User: The target is a bacterial ArsR family transcriptional regulator.

Target sequence: MGFREDVRRAKAFTDESRLAILLALQDGEKCGCSLMELLKISQPTLSHHMKILCDSDLVVCRKDGKWTYYSISPEGVESFKEMISSYTRYDNSRKCCAAKH

Starting nanobody sequence: DVQLQESGGGLVQAGGSLRLSCAASGSIDSFRILGWWRQAPGKEREFVARILGEDNIALADSVKGRFTISIDSAENTLALQMNRLKPEDTAVYYCFAMGGGHYWGQGTQVTVSS

Here is the predicted structure of the unmutated complex.
């Protein structure tokens, strides 16, 4: 697991439209048409964002005939939380050296 | 938990106007998506309008040019101004918010008589 992969996965959170898509999916699986209507975005724009979200493992795409359906991946969410935790540990109990006089 | 409460519904003649308000129990500025949906008798709930963030607005094609969605931070409300109302606009209107959860109001009836 390297920095390049972690950066790629973090791209899911660097765009307002992708954040809105994640919020929209919180109540269940949706087709691309529903997402386009809710967010008022074009098919090419939706396809771009969904590729990034699926590549981040946060969203699972399921094809059923001509239709693509999207849902939040619970496994992807837990993996992403673990990745964030690895970069955000802290211990603020140690102090920089101070002059003693 | 957030509570949403709609107001401003009622009976109006075709061509008239109504202004709906949605009050939130917490700060309305904390939400990322705010909007309005409506449901006519015997029909599925239909998208009306939404705001992403502060200024990214979308409206359903059927209401463009007639309806305006806005946030009043001072009043802590989401508003829907409905002008040139048609009988087809008759429905229960629901306020909707996303940010830390999905929240719906109880709905307010709008009836447009011909």
């Amino acid at each position: 697991m390297g920095f390049r992969e972690d950066v790629r996965r973090a791209k899911a959170f660097t765009d307002e439209s992708r954040l809105a898509i994640l919020l929209a999916l919180q109540d269940g699986e949706k087709c691309g048409c529903s997402l386009m209507e809710l967010l008022k975005i074009s098919q090419p724009t939706l396809s771009h964002h969904m590729k990034i979200l699926c590549d981040s493992d946060l969203v699972v795409c399921r094809k059923d005939g001509k239709w693509t359906y999207y849902s939040i991946s619970p496994e992807g969410v837990e993996s992403f939380k673990e990745m964030i935790s690895s970069y955000t540990r802290y211990d603020n109990s140690r102090k920089c050296c101070a002059a003693k006089h | 938990d957030v509570q949403l409460q709609e107001s401003g519904g009622g009976l109006v003649q075709a061509g008239g106007s109504l202004r709906l308000s949605c009050a939130a129990s917490g700060s309305i500025d904390s939400f990322r998506i705010l909007g309005w949906w409506r449901q006519a008798p015997g029909k599925e709930r239909e998208f009306v309008a939404r705001i992403l963030g502060e200024d990214n607005i979308a409206l359903a094609d059927s209401v463009k040019g007639r309806f305006t969605i806005s946030i009043d931070s001072a009043e802590n409300t989401l508003a829907l101004q409905m002008n040139r109302l048609k009988p087809e606009d008759t429905a229960v209107y629901y306020c909707f918010a996303m940010g830390g959860g999905h929240y719906w109001g109880q709905g307010t009836q709008v009836t447009v008589s011909s």

Advisor: None of these binders has been made or tested, so all structures and binding effects are predictions.

User: Could R32A/R50Q/G100I boost the binder's affinity?

Advisor: Yes, it is predicted to boost binding, and this candidate becomes the reference, the design that further mutations build on. The starting nanobody has no reliable placement on the target. Now A32 in CDR1 rests against target A20, while Q50 in CDR2 hydrogen-bonds to the backbone of target L38 and L39 and lies against K40. I100 in CDR3 grazes target L23 and Q26. Shedding two long, charged arginines may suit this largely nonpolar patch, but no single mutation can take the credit.

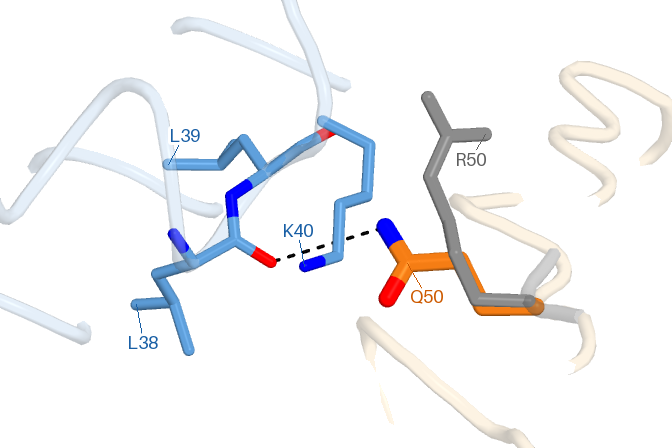
R50Q beside target L38, L39 and K40, with the old binder overlaid on the new pose, the old side chain gray, the new one orange and target residues blue. Each close-up shows one of several predicted models, with close polar atoms joined by dashes; the text goes by what most predictions agree on, which may be fewer bonds.

User: What consequence does A58V have for binding?

Advisor: Essentially none is predicted, so the reference stays. Alanine and valine at this CDR2 position both sit against target K40, and the extra carbons appear to add little.

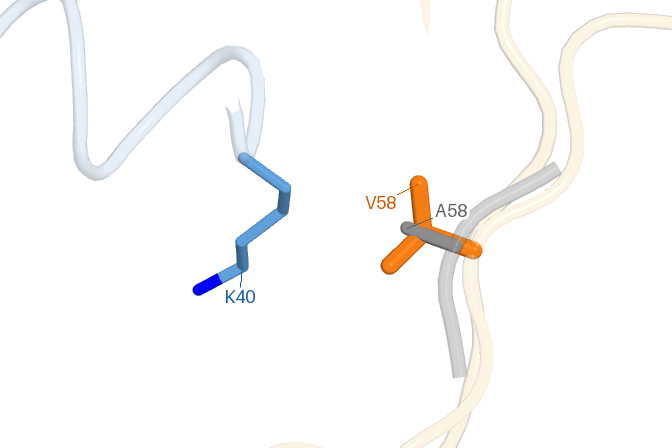
A58V next to target K40.

User: Can the M98I candidate out-bind the reference?

Advisor: No, it is predicted to fall far short. M98 in CDR3 leans on target A20, whereas isoleucine leaves the binder without a convincing bound position. Branching near the backbone may prevent a fit that flexible methionine allows.

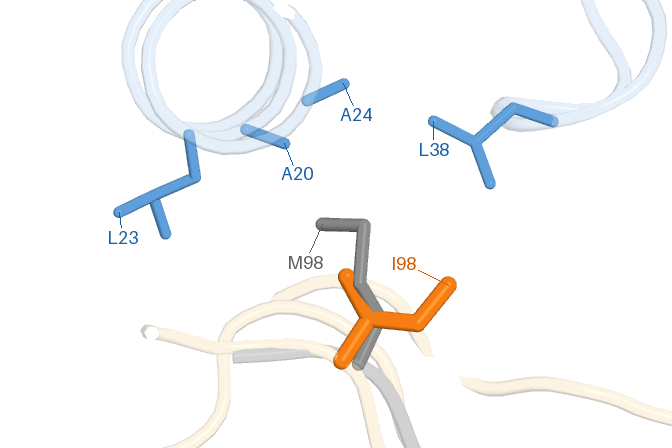
M98I with target A20, L23, A24 and L38.

User: Could Q50M raise affinity?

Advisor: No, it is predicted to reduce binding sharply, and no dependable complex emerges. Methionine is about as long as glutamine but lacks the amide that bonds to the backbone of target L38 and L39, which probably explains the loss.

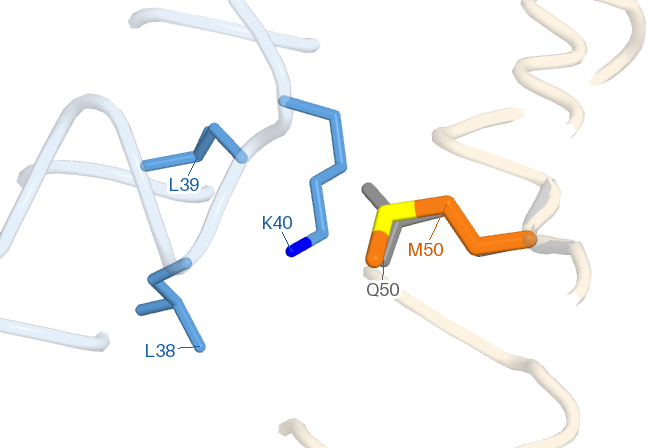
Q50M overlaid on the reference pose, with target L38, L39 and K40.

User: What does A32F do to binding?

Advisor: Predicted binding becomes much weaker. The binder's small A32 fits against target A20, and with phenylalanine its placement becomes uncertain. There may be no room for a ring so close to the target helix.

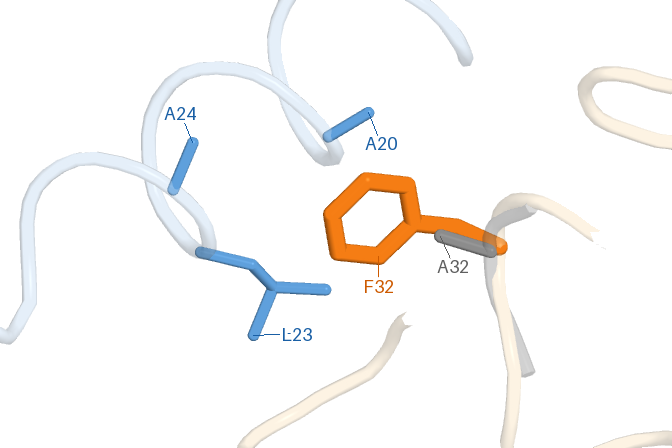
A32F overlaid on the reference pose, near target A20, L23 and A24.

User: Can Q50M/G53N bind more tightly than the reference?

Advisor: No, it is expected to trail far behind, with no clear docking arrangement. G53 in CDR2 only brushes target E16 in the reference. Q50M removes the hydrogen-bonding amide and is already damaging alone, so the asparagine's own effect is unknown.

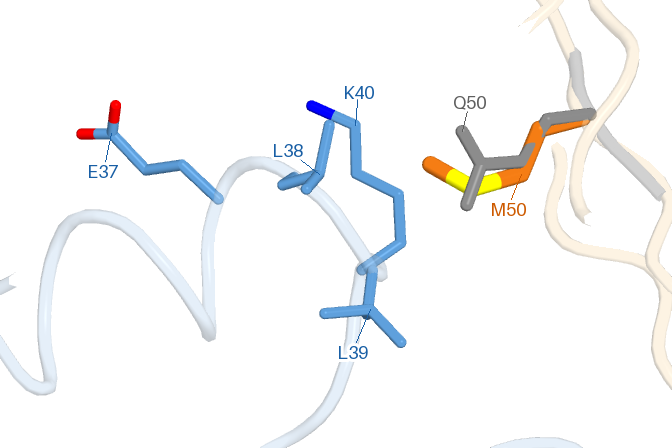
Q50M from this candidate on the reference pose, with target E37, L38, L39 and K40.

User: Could E54P strengthen binding?

Advisor: No, it is predicted to weaken binding greatly. E54 in CDR2 makes a backbone hydrogen bond with target E16, although their negative charges lie close. Proline removes that repulsion, yet the binder cannot be placed reliably. Its ring restricts the backbone and replaces the amide hydrogen, either of which could disrupt the loop's contact.

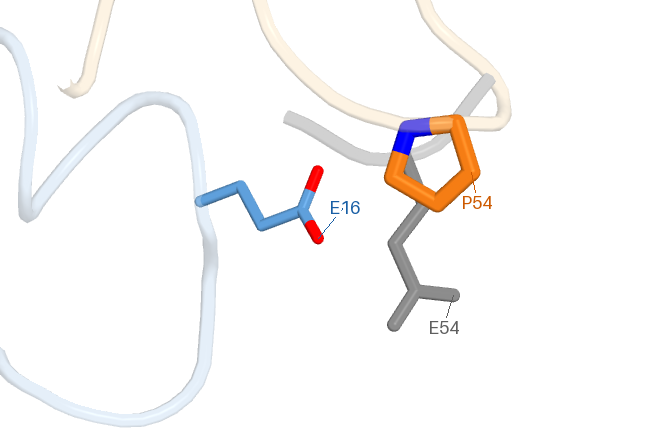
E54P beside target E16.

User: What effect does Q50M/G53E have?

Advisor: Modelled binding becomes far weaker, and the bound arrangement is unresolved. Replacing the binder's G53 with glutamate could repel nearby target E16, but losing the Q50 hydrogen bonds may be explanation enough.

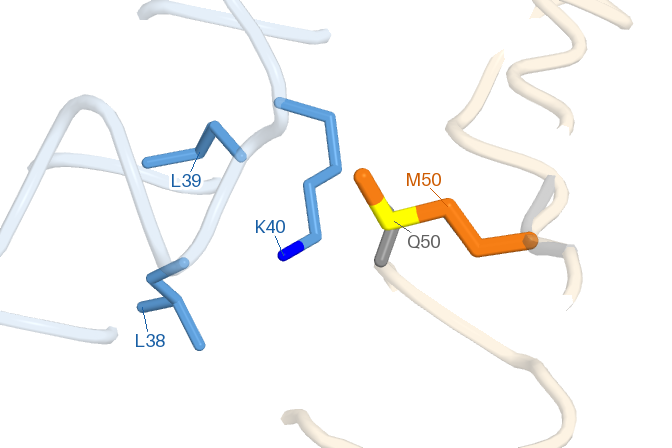
Q50M from this pair superimposed on the reference pose, by target L38, L39 and K40.

User: Can Q50H out-bind the reference?

Advisor: No, the predictions roughly tie, so Q50 stays. Histidine keeps the hydrogen bond to the backbone of target L39, loses the one to L38, and rests against L39 and K40. Binder M98 also gains contact with target A24. Set beside methionine, this suggests that position 50 needs a suitably sized hydrogen-bonding group.

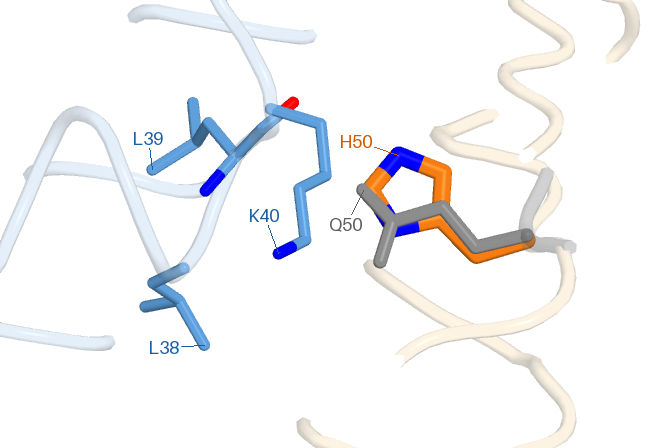
Q50H with target L38, L39 and K40.

User: Could L52I improve affinity?

Advisor: Yes, it is expected to, and this candidate becomes the reference. Leucine at this CDR2 position contacts target S17 and L39, while isoleucine contacts E16 and L39. Binder D55 gains a backbone hydrogen bond with target E16, and binder M98 loses its contact with target A20. Moving the side chain's branch may seat CDR2 more snugly.

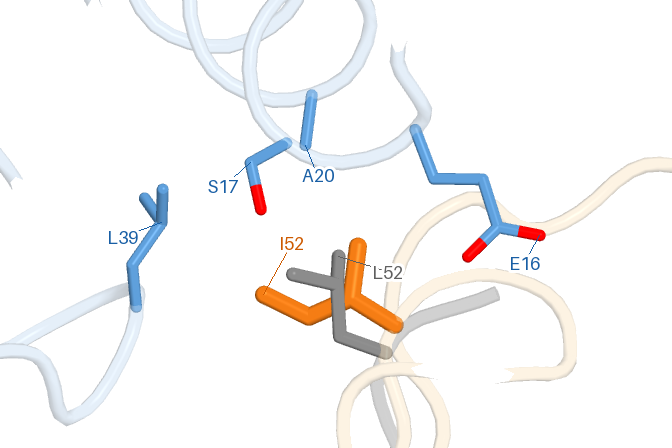
L52I among target E16, S17, A20 and L39.

User: What consequence does G53H/A58T have?

Advisor: Computed binding drops steeply, leaving no trustworthy pose. In the reference, binder G53 skims target E16 and binder A58 meets target K40. Valine, shaped like threonine, is tolerated at 58 in an earlier candidate, so crowding by histidine is a plausible cause, though neither mutation is tried alone.

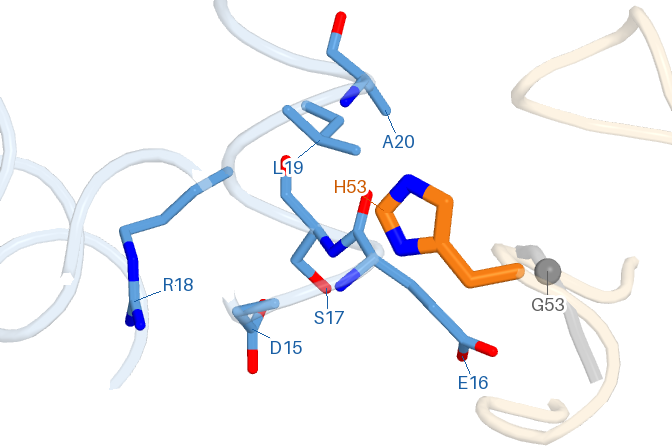
G53H overlaid on the reference pose, with target D15, E16, S17, R18, L19 and A20.

User: Can G53R/D55N/N56Y beat the reference?

Advisor: No, it is predicted to bind far less well, with no credible placement. All three CDR2 positions lie by target E16: G53 touches it lightly, D55 makes a backbone hydrogen bond, and N56 also hydrogen-bonds to it. Bulky arginine and tyrosine may upset this arrangement, outweighing any relief from removing the charge of D55.

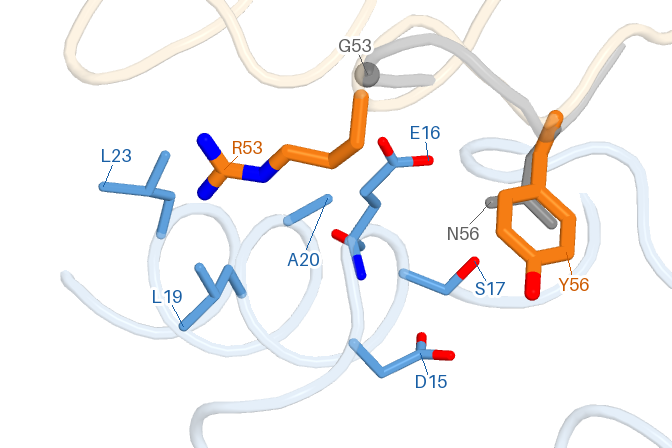
N56Y and G53R overlaid on the reference pose, with target D15, E16, S17, L19, A20 and L23.

User: Could D55Y/G99R boost binding?

Advisor: Yes, a gain is predicted, and both mutations enter the reference. Y55 keeps the backbone hydrogen bond with target E16, removes a negative charge beside it and adds packing against it. In CDR3, R99 lies against target L23, which glycine hardly reaches, and binder I100 now settles onto target Q26. Reduced repulsion and fuller packing may both contribute.

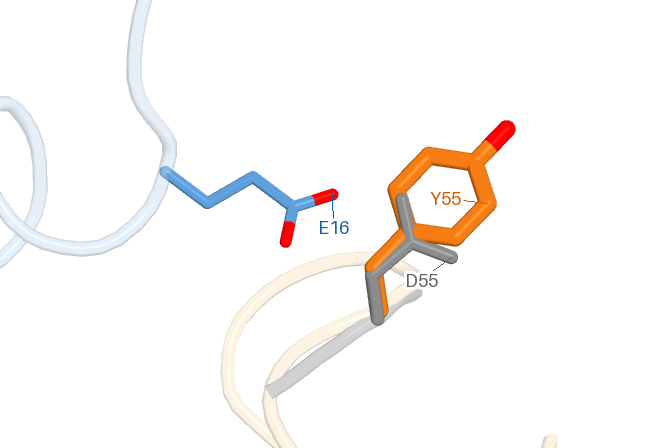
D55Y beside target E16.

User: How does I33L affect binding?

Advisor: It becomes much weaker in the prediction. Both side chains at this CDR1 position contact target L38, but binder I100 loses its packing against target Q26. A subtle shift of the binder is possible, though the contacts do not explain so large a drop.

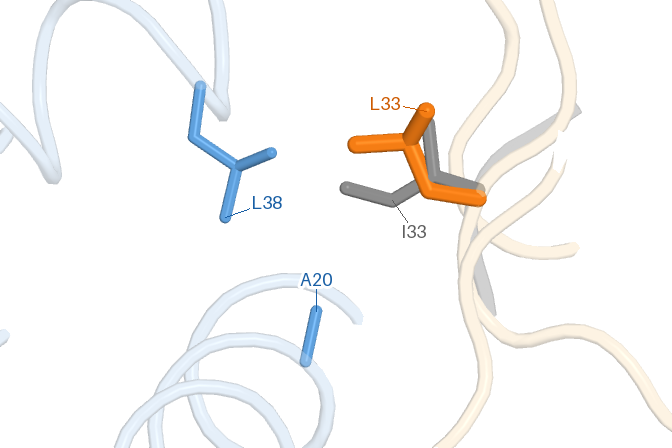
I33L with target A20 and L38.

User: Can I52T out-bind the reference?

Advisor: No, it is expected to fall well short. Binder I52 fits against target E16 and L39, while the threonine candidate has no well-defined pose. Threonine branches similarly but is smaller and polar, so nonpolar bulk probably matters here.

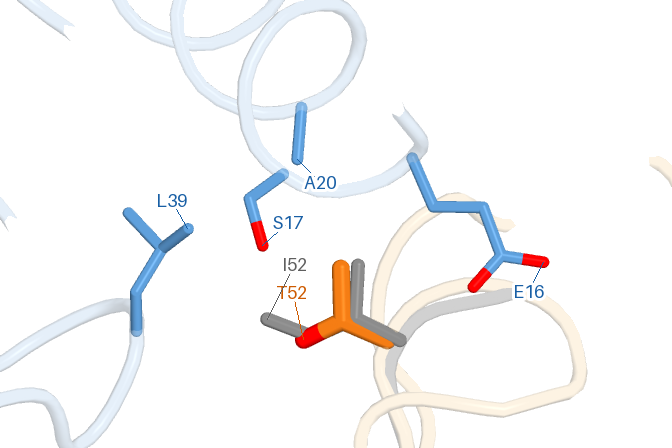
I52T among target E16, S17, A20 and L39.

User: Could R99W/I100Y increase affinity?

Advisor: No, it is predicted to reduce binding. W99 retains the contact with target L23, and Y100 keeps target Q26 while also reaching L23. However, binder M98 loses the packing against target L38 that it has in the current reference. The two rings may gain local contact at the expense of CDR3's overall fit.

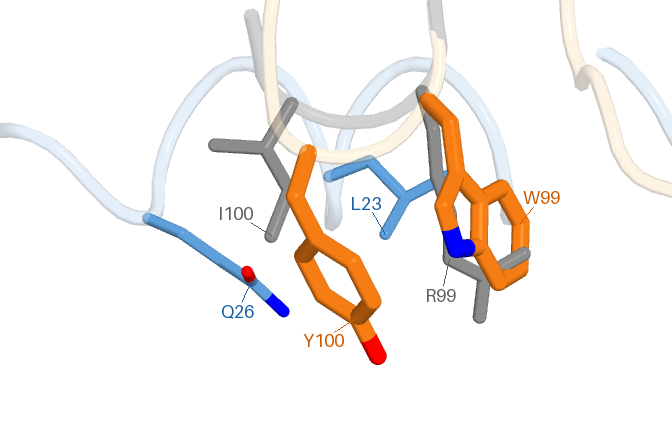
R99W and I100Y beside target L23 and Q26.

User: What consequence does H102K have?

Advisor: Predicted binding becomes stronger, making this candidate the reference. Histidine and lysine at this CDR3 position both only graze target L38, and binder Q50 loses its packing against target K40. These contacts do not account for the gain.

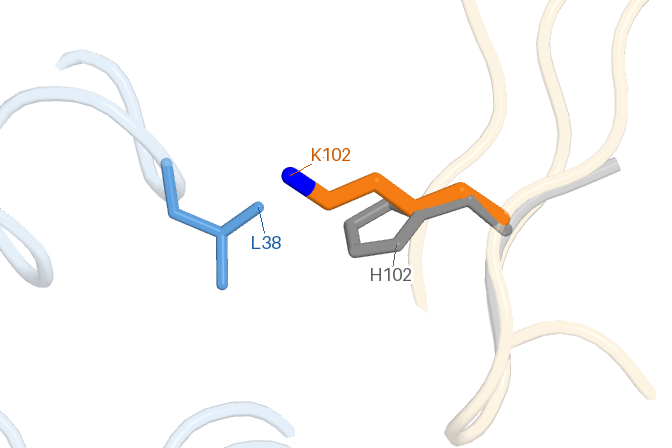
H102K near target L38.

User: Which design comes out best, and what does this target want from a binder?

Advisor: The best carries R32A/R50Q/L52I/D55Y/G99R/G100I/H102K. It is predicted to bind far better than the start, with moderate confidence in the modelled interface.

Final sequence: DVQLQESGGGLVQAGGSLRLSCAASGSIDSFAILGWWRQAPGKEREFVAQIIGEYNIALADSVKGRFTISIDSAENTLALQMNRLKPEDTAVYYCFAMRIGKYWGQGTQVTVSS

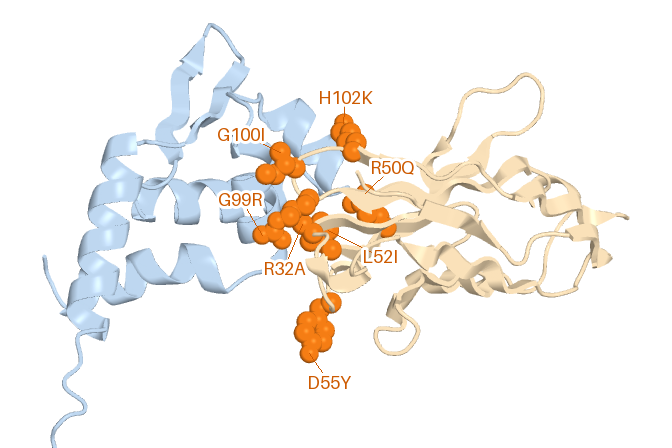
The whole final complex, with the target pale blue, the binder pale orange and side chains that differ from the start as orange spheres.

The predictions favor closely fitted nonpolar side chains against the target's helices: small A32 on target A20, I33 and flexible M98 on target L38, and I52 between target E16 and L39. They also favor a hydrogen-bonding residue at binder position 50, glutamine or histidine, facing the backbone around target L39.

Around target E16, they favor a CDR2 that keeps the hydrogen bonds of E54, Y55 and N56. Binder F47, in the framework, and A58 rest against target K40, with valine also tolerated at 58. Binder R99 and I100 cover target L23 and Q26, although their individual benefits, like that of Y55, are not isolated. Lysine is preferred to histidine at 102 for no evident structural reason.

The predictions disfavor phenylalanine at binder position 32, methionine at 50, threonine at 52, proline at 54 and paired aromatic rings at 99 and 100. Keeping G53 looks prudent, though it is only ever replaced alongside other mutations. Even I33L and M98I carry large predicted costs, so side-chain shape appears to matter here as well as hydrophobicity.